Designing an antibody against an archaeal phosphoribosyl-ATP pyrophosphatase

A tyrosine, sitting just past a short loop and among helices rich in acidic side chains, is the landmark of this site on phosphoribosyl-ATP pyrophosphatase from Archaea. The binder is an antibody Fv. None of the designs below has been made or assayed, so every structure and outcome is computed.

Target sequence: MSGDGHDGDEVLDELFEVIESRKEELPDGSYTASLFTHEKGENAVLEKLGEETTELLLAAKDDDDEELAHEAADIVYHLLVLLSMKDMELADLRAELRKRR

Starting design: VH: QVQLVQSGAEVKKPGSSVKVSCKASGGTFRRYVFSWVRQAPGQGLEWMGGIIVRFGAANYAQKFQGRVTITADESTSTAYMELSSLRSEDTAVYYCARDGSEYDFLSDYFGSGLDIWGQGTTVTVSS VL: QSALTQPASVSASPGQSITISCTGTSSDIGRYDSVSWYQQHPGKAPKLLIFDVSKRPSGVSHRFSGSKSGNTASLTISGLQAEDEADYYCSSLDSNFRGVFGTGTKVTVL

Computed backbone of the complex, before any changes:
């Protein structure tokens, strides 16, 4: 009842589980797995976050709601990858948000 | 409407490289996933690799690993495939094709439903 | 597996139905719902007929239908017409999220 999710929040849990699975299994053709094995290490993801944030700001300034949603999703995805790289869990993020009420 | 226009035919010597371009018009190029598919004379279709344009992330068929490089240039809306160390068996028509779906984080896939195809680029490798 | 297996050729008379099989493994067709089918006339680029096992793109005739069972996908062409004479290819993701094509089937309309 007071759990982490609405039906909409399930996608974040599913996404994080996919990310963790790729980190563990490292399948050759996976984009997600390639972030964990990237020669730049964590900097590959940090650079993507910076790039996507710039695209988000441009979409917002252009009032392009569709592009804004795409860039926001890209940011969330790469943020979750970063949490996984740091051996953090989605629950850690939820706990932090709850503390700041 | 989305169209893909490829660079012209090439005649190459063994040991050289070829770089084929694929210029997209229409749509939002950044959202595209491209595949490169070749067809040797009288033979079937062979997937070479693909790219998620917005991430610059390429995936290659094992057969071409180390010889193929797939890239995209958002500023010109153009995808590229470069094949090195050419051999006579690389003589083929090379197609670029767009996946009808955007990259899906949950499925993490390349090259399944190719709905728009370029006209093909004939590459002939002969000594 | 480097290629999915298709029959080399299939033929039938106008108005009949044909089914083209595409056999892979539990690691590709059996694992993913990513099967697509392409029609290719001589000298032309392939045309997408079916994606995601059974979905038709806009503008593709309802005479084309797709399905799968286990490790085998199928394309059915009903009401065969002269213009259906072409090569047909299936495609799927493999176990490493790479695309793989079938060996191709030449359809002849008698």
């Amino acid at each position: 009842m007071s759990g982490d999710g609405h039906d909409g929040d399930e996608v974040l849990d599913e996404l994080f589980e996919v990310i963790e699975s790729r980190k563990e299994e490292l399948p050759d053709g996976s984009y997600t797995a390639s972030l964990f094995t990237h020669e730049k290490g964590e900097n590959a993801v940090l650079e993507k976050l910076g790039e996507e944030t710039t695209e988000l700001l441009l979409a917002a300034k252009d009032d392009d709601d569709e592009e804004l949603a795409h860039e926001a999703a890209d940011i969330v995805y790469h943020l979750l990858v970063l949490l996984s790289m740091k051996d953090m869990e989605l629950a850690d993020l939820r706990a932090e948000l709850r503390k700041r009420r | 409407q989305v169209q893909l226009v490829q660079s012209g035919a090439e005649v190459k010597k063994p040991g050289s490289s070829v770089k084929v371009s694929c210029k997209a018009s229409g749509g939002t190029f950044r959202r595209y996933v491209f595949s490169w598919v070749r067809q040797a004379p009288g033979q079937g279709l062979e997937w070479m690799g693909g790219i998620i344009v917005r991430f610059g992330a390429a995936n290659y068929a094992q057969k071409f690993q180390g010889r193929v490089t797939i890239t995209a240039d958002e500023s010109t809306s153009t995808a590229y495939m470069e094949l090195s160390s050419l051999r006579s068996e690389d003589t083929a028509v090379y197609y670029c094709a767009r996946d009808g779906s955007e990259y899906d984080f949950l499925s993490d896939y390349f090259g399944s439903g190719l709905d728009i195809w370029g006209q093909g680029t004939t590459v002939t490798v002969s000594s | 597996q480097s290629a999915l297996t298709q029959p080399a050729s299939v033929s039938a008379s106008p108005g009949q139905s044909i089914t083209i099989s595409c056999t892979g493994t539990s690691s590709d067709i059996g694992r993913y719902d990513s099967v697509s089918w392409y029609q290719q006339h001589p000298g032309k680029a392939p045309k997408l007929l079916i994606f995601d096992v059974s979905k038709r793109p806009s503008g593709v005739s309802h005479r084309f239908s797709g399905s799968k069972s286990g490790n085998t996908a199928s394309l059915t062409i009903s009401g065969l017409q002269a213009e259906d004479e072409a090569d047909y290819y299936c495609s799927s993701l493999d176990s490493n999220f790479r695309g793989v094509f079938g060996t191709g089937t030449k359809v002849t309309v008698l």

Numbering runs sequentially along each chain, without an antibody numbering scheme. Binder residues are marked heavy-chain or light-chain, and all others belong to the target. Each step is compared with the baseline, the best design so far.

Step 1. Heavy-chain Ala57, in CDR-H2, rests against the landmark tyrosine, Tyr31. What does aspartate in its place do?

Prediction: The mutation is expected to hurt and is dropped. Aspartate still meets Tyr31, while heavy-chain Leu106 gains contacts with Val18 and Arg22. The cost may come from pressing a charge against an aromatic ring on an already acidic target.

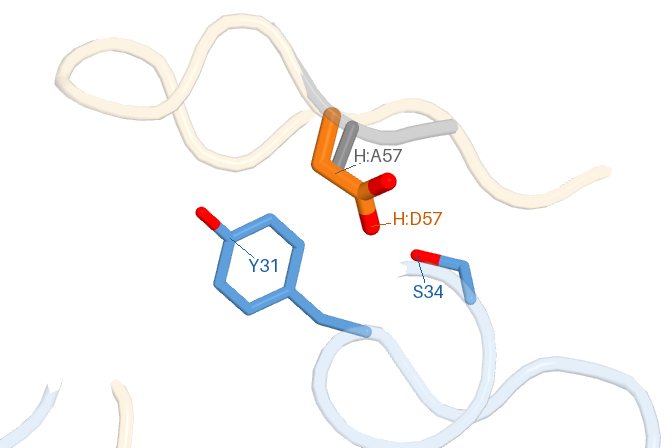
Aspartate (orange) in place of heavy-chain Ala57 (gray), with target residues Tyr31 and Ser34 (blue). Dashes in these pictures mark polar contacts in a single prediction; the text follows the consensus of the predictions, so the two can differ.

Step 2. Heavy-chain Arg54 forms a salt bridge with Asp74, and heavy-chain Ser107 grazes Arg22. What about asparagine in place of the arginine, with glycine in place of the serine?

Prediction: The calculation disfavors the pair, so the baseline stands. Asparagine hydrogen-bonds to Lys48, Glu52 and Asp74, but the salt bridge is gone, and heavy-chain Ile52 and heavy-chain Tyr103 lose their packing against Tyr31. Either the missing charge or a loop loosened by glycine could be responsible.

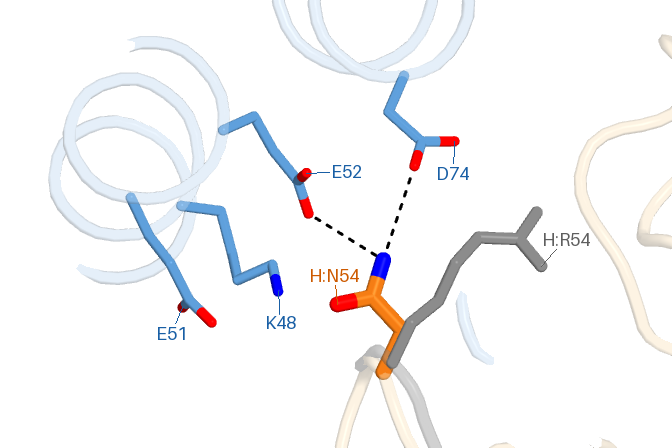
Asparagine in place of heavy-chain Arg54, with target Lys48, Glu52 and Asp74.

Step 3. Heavy-chain Phe105, in CDR-H3, lies against Asp74 and Tyr77. How does proline fare in its place?

Prediction: Proline is predicted to be beneficial and enters the baseline. It keeps the Tyr77 contact, while heavy-chain Arg54 now packs against Asp74 and heavy-chain Arg30 adds a salt bridge to Glu67. Proline may stiffen the loop or leave more room around Asp74.

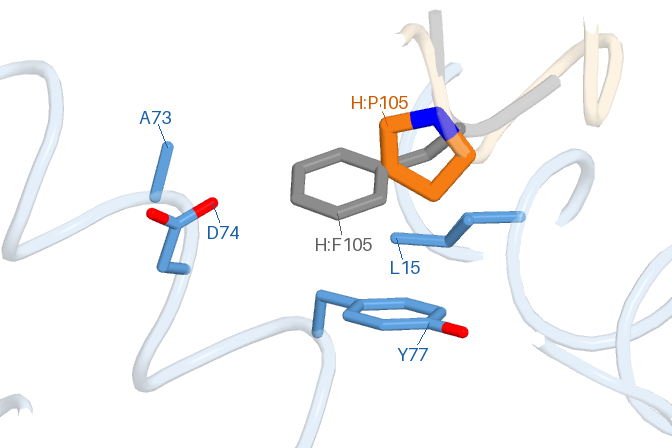
Proline in place of heavy-chain Phe105, with target Leu15, Asp74 and Tyr77.

Step 4. Heavy-chain Arg31, in CDR-H1, pairs with Glu66 and Glu67 and touches His70, while heavy-chain Leu106 meets Glu14 and Leu15. What follows from histidine in place of the arginine and phenylalanine in place of the leucine?

Prediction: The pair is favored by the calculation, and both mutations are carried forward. Histidine gives up the salt bridges but hydrogen-bonds to Glu67 and stays against His70. Phenylalanine keeps leucine's contacts and also reaches Val11. Fuller coverage of this largely nonpolar helix face is a plausible reason, though neither mutation is tried alone.

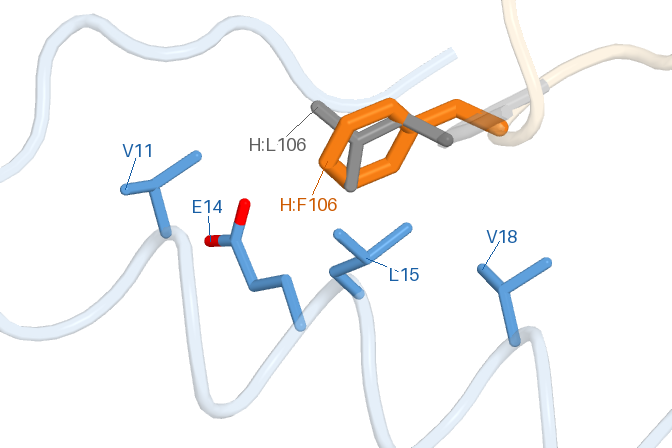
Phenylalanine in place of heavy-chain Leu106, with target Val11, Glu14, Leu15 and Val18.

Step 5. Light-chain Phe97, in CDR-L3, now leans on Arg22, Pro27 and Ser30. What happens with leucine in its place?

Prediction: The mutation is predicted to be neutral and is not kept. Leucine touches Pro27 and Gly29, while CDR-H3 picks up contacts with Arg22 and Thr32, which may make up for the missing ring.

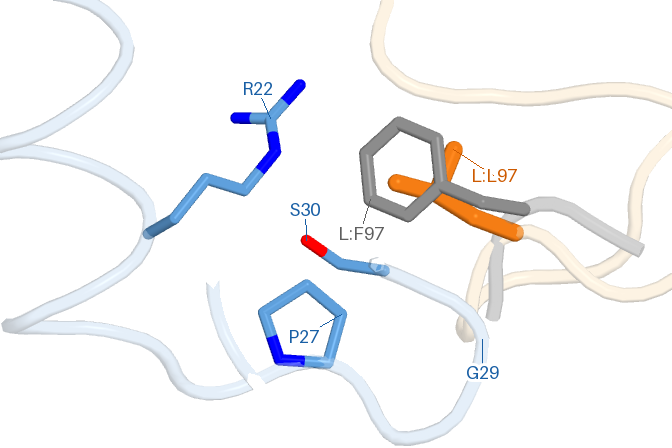
Leucine in place of light-chain Phe97, with target Arg22, Pro27, Gly29 and Ser30.

Step 6. Heavy-chain Pro105 now sits against Leu15 and Tyr77, and light-chain Arg98 forms a salt bridge with Asp28. What about phenylalanine in place of the proline, with lysine in place of the arginine?

Prediction: The calculation finds little difference, and the baseline stays. Lysine preserves the salt bridge and packs against Asp28, while phenylalanine touches Leu15, Asp74 and Tyr77. Given step 3, lysine may offset the loss of proline, or proline may matter less in this background.

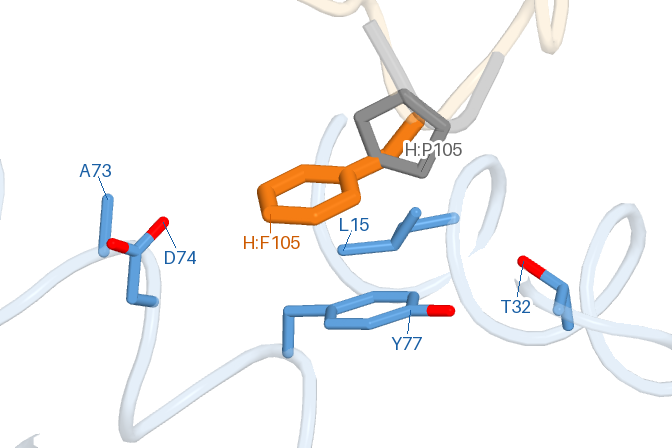
Phenylalanine in place of heavy-chain Pro105, with target Leu15, Asp74 and Tyr77.

Step 7. Heavy-chain Ser107 only brushes Arg22. What is the effect of aspartate in its place?

Prediction: It is expected neither to help nor to hurt, so serine remains. Despite the opposite charges, no salt bridge forms, probably because this position is too peripheral.

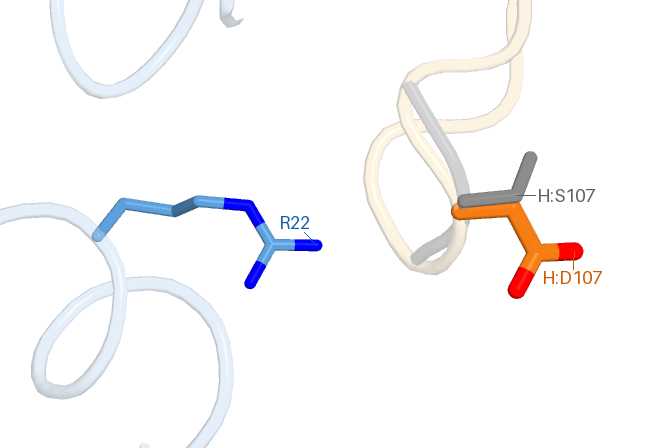
Aspartate in place of heavy-chain Ser107, with target Arg22.

Step 8. Heavy-chain Asp108, in CDR-H3, forms a salt bridge with Arg22 and hydrogen-bonds to Ser30 and the backbone of Tyr31. Heavy-chain Pro105 touches Leu15 and Tyr77. How do tryptophan in place of the aspartate and valine in place of the proline fare?

Prediction: The pair is strongly disfavored by the calculation and is discarded. The antibody cannot be placed reliably on the target, so there are no new contacts to read. A bulky ring probably cannot stand in for aspartate's polar network, although valine may share the blame.

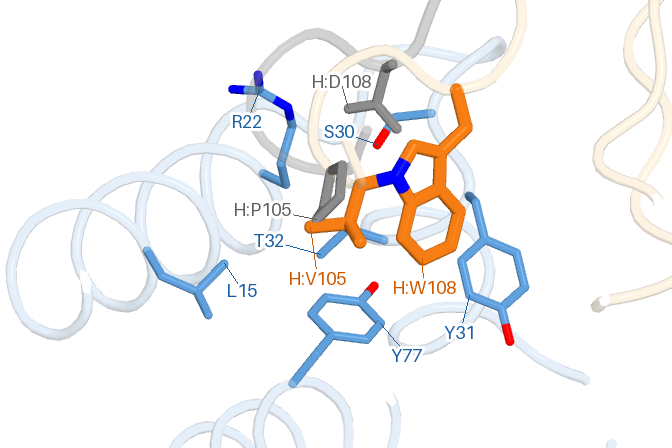
Tryptophan in place of heavy-chain Asp108 and valine in place of heavy-chain Pro105, with target Arg22, Ser30, Tyr31 and Tyr77.

Step 9. Heavy-chain Asn59, in CDR-H2, touches Gly29 and hydrogen-bonds to its backbone. What does aspartate in place of this asparagine do?

Prediction: The computed effect is neutral, and the baseline is unchanged. Aspartate only skims Asp28 and Gly29, but heavy-chain Asp108 gains hydrogen bonds to Thr32, perhaps balancing the loss.

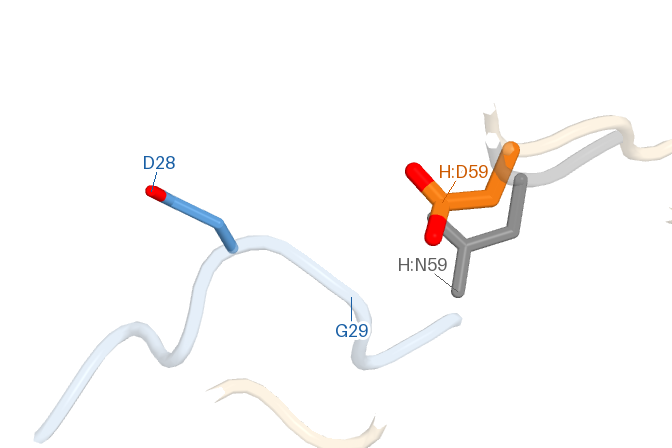
Aspartate in place of heavy-chain Asn59, with target Asp28 and Gly29.

Step 10. Heavy-chain Thr28 scarcely reaches Glu67, while heavy-chain Asp108 engages Arg22, Ser30 and Tyr31. What comes of phenylalanine in place of the threonine and isoleucine in place of the aspartate?

Prediction: The pair is predicted to be highly deleterious and is rejected, with no dependable model of the complex. As in step 8, the aspartate is removed, which makes its loss the likely cause, though neither step isolates it.

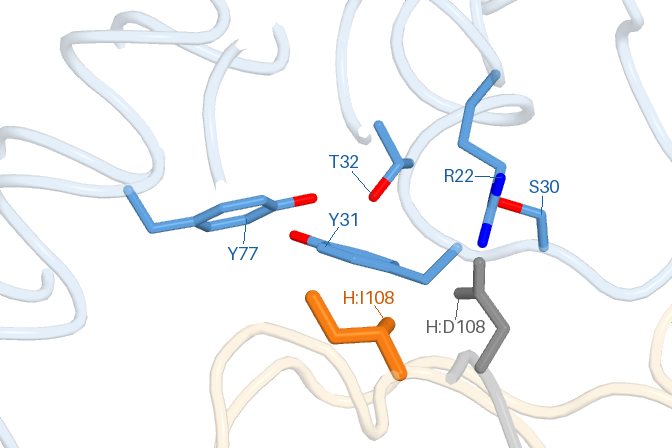
Isoleucine in place of heavy-chain Asp108, with target Arg22, Ser30, Tyr31 and Thr32.

Step 11. Heavy-chain Arg30 forms salt bridges with Glu52, Glu55, Glu67 and Glu71. Heavy-chain Phe55 nestles among Tyr31, Asp74 and His78, its backbone hydrogen-bonded to Lys48. What about histidine in place of the arginine, with tyrosine in place of the phenylalanine?

Prediction: The mutations are expected to hurt, and neither is kept. Tyrosine retains the ring's contacts and adds a hydrogen bond to Asp74, but histidine hardly reaches Glu67 and Glu71. Shorter and mostly uncharged, it probably serves the acidic cluster poorly, even though heavy-chain Arg54 takes over those glutamates.

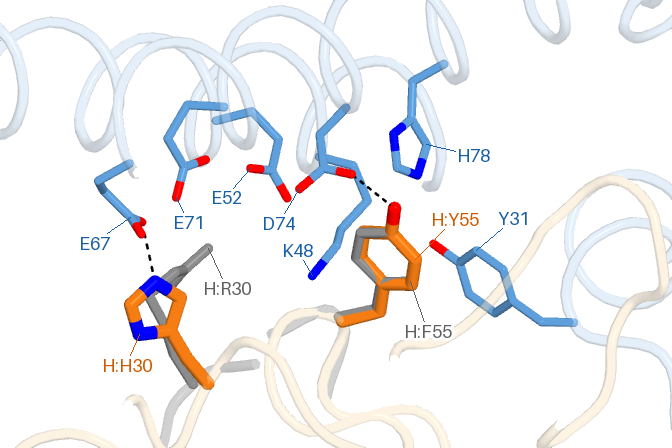
Histidine in place of heavy-chain Arg30 and tyrosine in place of heavy-chain Phe55, with target Tyr31, Glu67, Glu71 and Asp74.

Step 12. Heavy-chain Pro105 contacts Leu15 and Tyr77, and heavy-chain Phe106 covers Val11, Glu14 and Leu15. What happens with the starting residues restored, phenylalanine in place of the first and leucine in place of the second?

Prediction: The reversion is disfavored by the calculation, so the baseline holds. The restored phenylalanine meets Ala73, Asp74 and Tyr77 but leaves Leu15, and leucine misses Val11. Since step 6 also removes the proline without a net penalty, the comparison suggests that the ring near Val11 is useful.

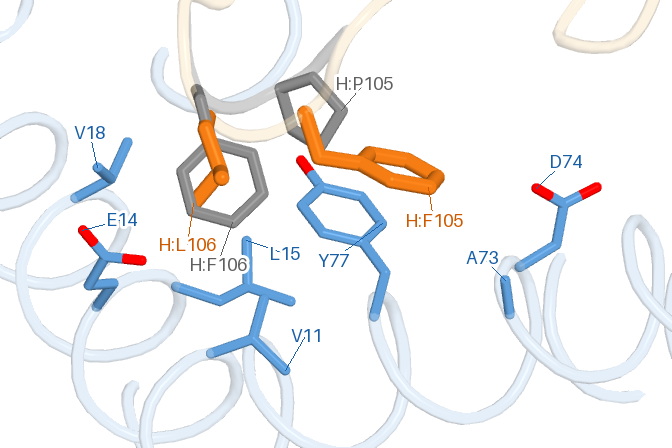
Phenylalanine in place of heavy-chain Pro105 and leucine in place of heavy-chain Phe106, with target Val11, Leu15, Asp74 and Tyr77.

Step 13. Heavy-chain Ser101 and heavy-chain Ser112, both in CDR-H3, make no lasting contact with the target. What do asparagine in place of the first and alanine in place of the second do?

Prediction: They are predicted to be neutral and are left out. Neither new side chain engages the target, which likely explains the result. Heavy-chain Arg30 loses its bridge to Glu67 at no evident cost.

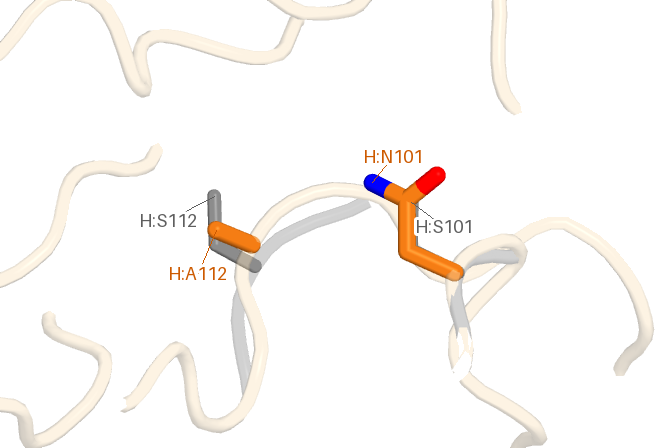
Asparagine in place of heavy-chain Ser101 and alanine in place of heavy-chain Ser112, with no target residue near enough to show.

Step 14. Heavy-chain Phe55 contacts Tyr31, Lys48, Asp74 and His78, whereas light-chain Tyr32, in CDR-L1, has no consistent partner on the target. How do tyrosine in place of the first and arginine in place of the second fare?

Prediction: The combination is predicted to be deleterious and is set aside. The new tyrosine again adds a hydrogen bond to Asp74, and the arginine finds no stable partner, so the contacts do not explain the result. Together with step 11, it hints that burying the hydroxyl is costly, but an indirect effect of the arginine is also possible.

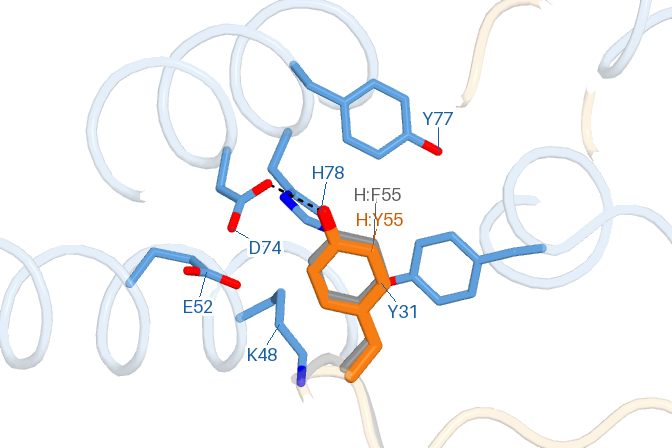
Tyrosine in place of heavy-chain Phe55, with target Tyr31, Lys48, Asp74 and His78.

Step 15. Light-chain Asn96, in CDR-L3, lies against Asp28 and hydrogen-bonds to the backbones of Asp28 and Gly29. What follows from aspartate in its place?

Prediction: The calculation has no clear preference, and asparagine stays. Aspartate makes the same contacts, and their reliance on backbone atoms may be why the added charge is tolerated.

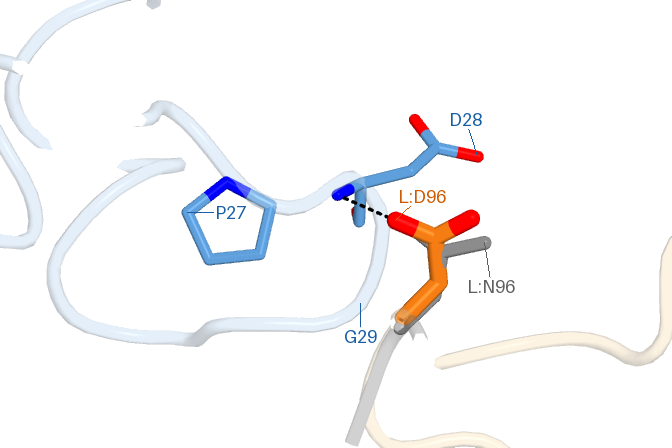
Aspartate in place of light-chain Asn96, with target Pro27, Asp28 and Gly29.

Step 16. Heavy-chain Arg30 pairs with Glu52, Glu55, Glu67 and Glu71, and heavy-chain Phe55 fits against Tyr31, Asp74 and His78. What about lysine in place of the arginine, with leucine in place of the phenylalanine?

Prediction: The pair is expected to hurt badly and is not adopted. Lysine loses Glu52 while keeping the other bridges. Leucine holds Tyr31 and the backbone bond to Lys48 but loses Asp74 and His78. Preserving charge and hydrophobicity is apparently not enough, and shape probably matters at one or both positions.

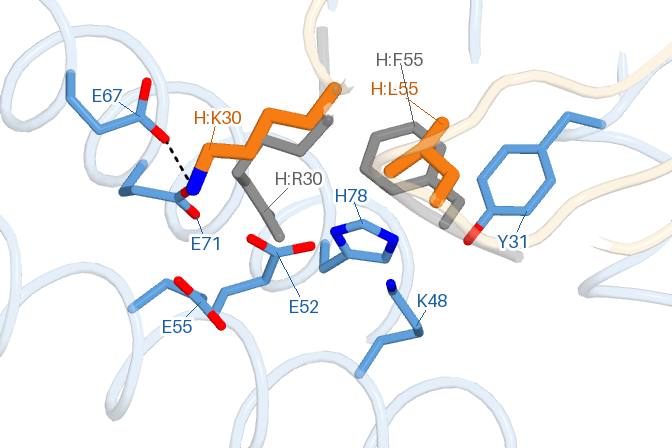
Lysine in place of heavy-chain Arg30 and leucine in place of heavy-chain Phe55, with target Tyr31, Glu52, Glu55, Glu67, Glu71 and His78.

The best design overall comes from step 4, with histidine in place of heavy-chain Arg31, proline in place of heavy-chain Phe105 and phenylalanine in place of heavy-chain Leu106. The calculation strongly favors it over the start, and its interface is modelled with moderate confidence.

Final design: VH: QVQLVQSGAEVKKPGSSVKVSCKASGGTFRHYVFSWVRQAPGQGLEWMGGIIVRFGAANYAQKFQGRVTITADESTSTAYMELSSLRSEDTAVYYCARDGSEYDPFSDYFGSGLDIWGQGTTVTVSS VL: QSALTQPASVSASPGQSITISCTGTSSDIGRYDSVSWYQQHPGKAPKLLIFDVSKRPSGVSHRFSGSKSGNTASLTISGLQAEDEADYYCSSLDSNFRGVFGTGTKVTVL

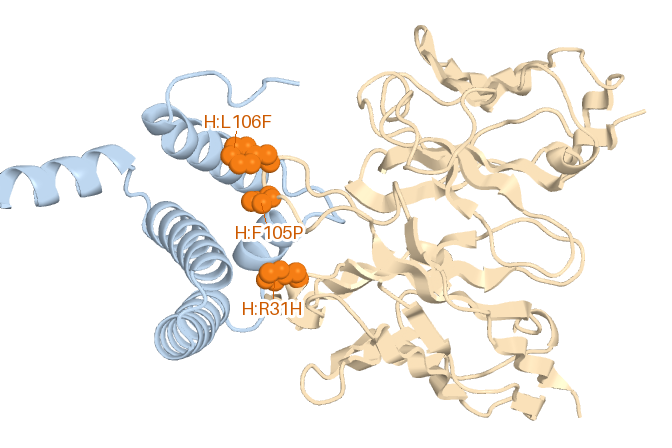
The final complex, with the target pale blue, the binder pale orange and the side chains that differ from the start as orange spheres.

For this target, the predictions favor charge matched to each patch, with close packing in between. They favor retaining heavy-chain Asp108 against Arg22, Ser30 and Tyr31, heavy-chain Arg30 in the glutamate cluster, heavy-chain Arg54 at Asp74, and heavy-chain Phe55 against Tyr31 and His78, although the evidence for each comes from paired mutations. They also favor heavy-chain Pro105 beside Tyr77, and the combination of heavy-chain Phe106 over Val11 and Leu15 with heavy-chain His31 at Glu67 and His70. Contacts with the loop from Pro27 to Gly29 tolerate similar side chains.

The predictions argue against an acid at heavy-chain position 57, and against designs that put a hydrophobic residue at heavy-chain position 108, shorten the arginines at heavy-chain positions 30 and 54, or carry tyrosine or leucine at heavy-chain position 55.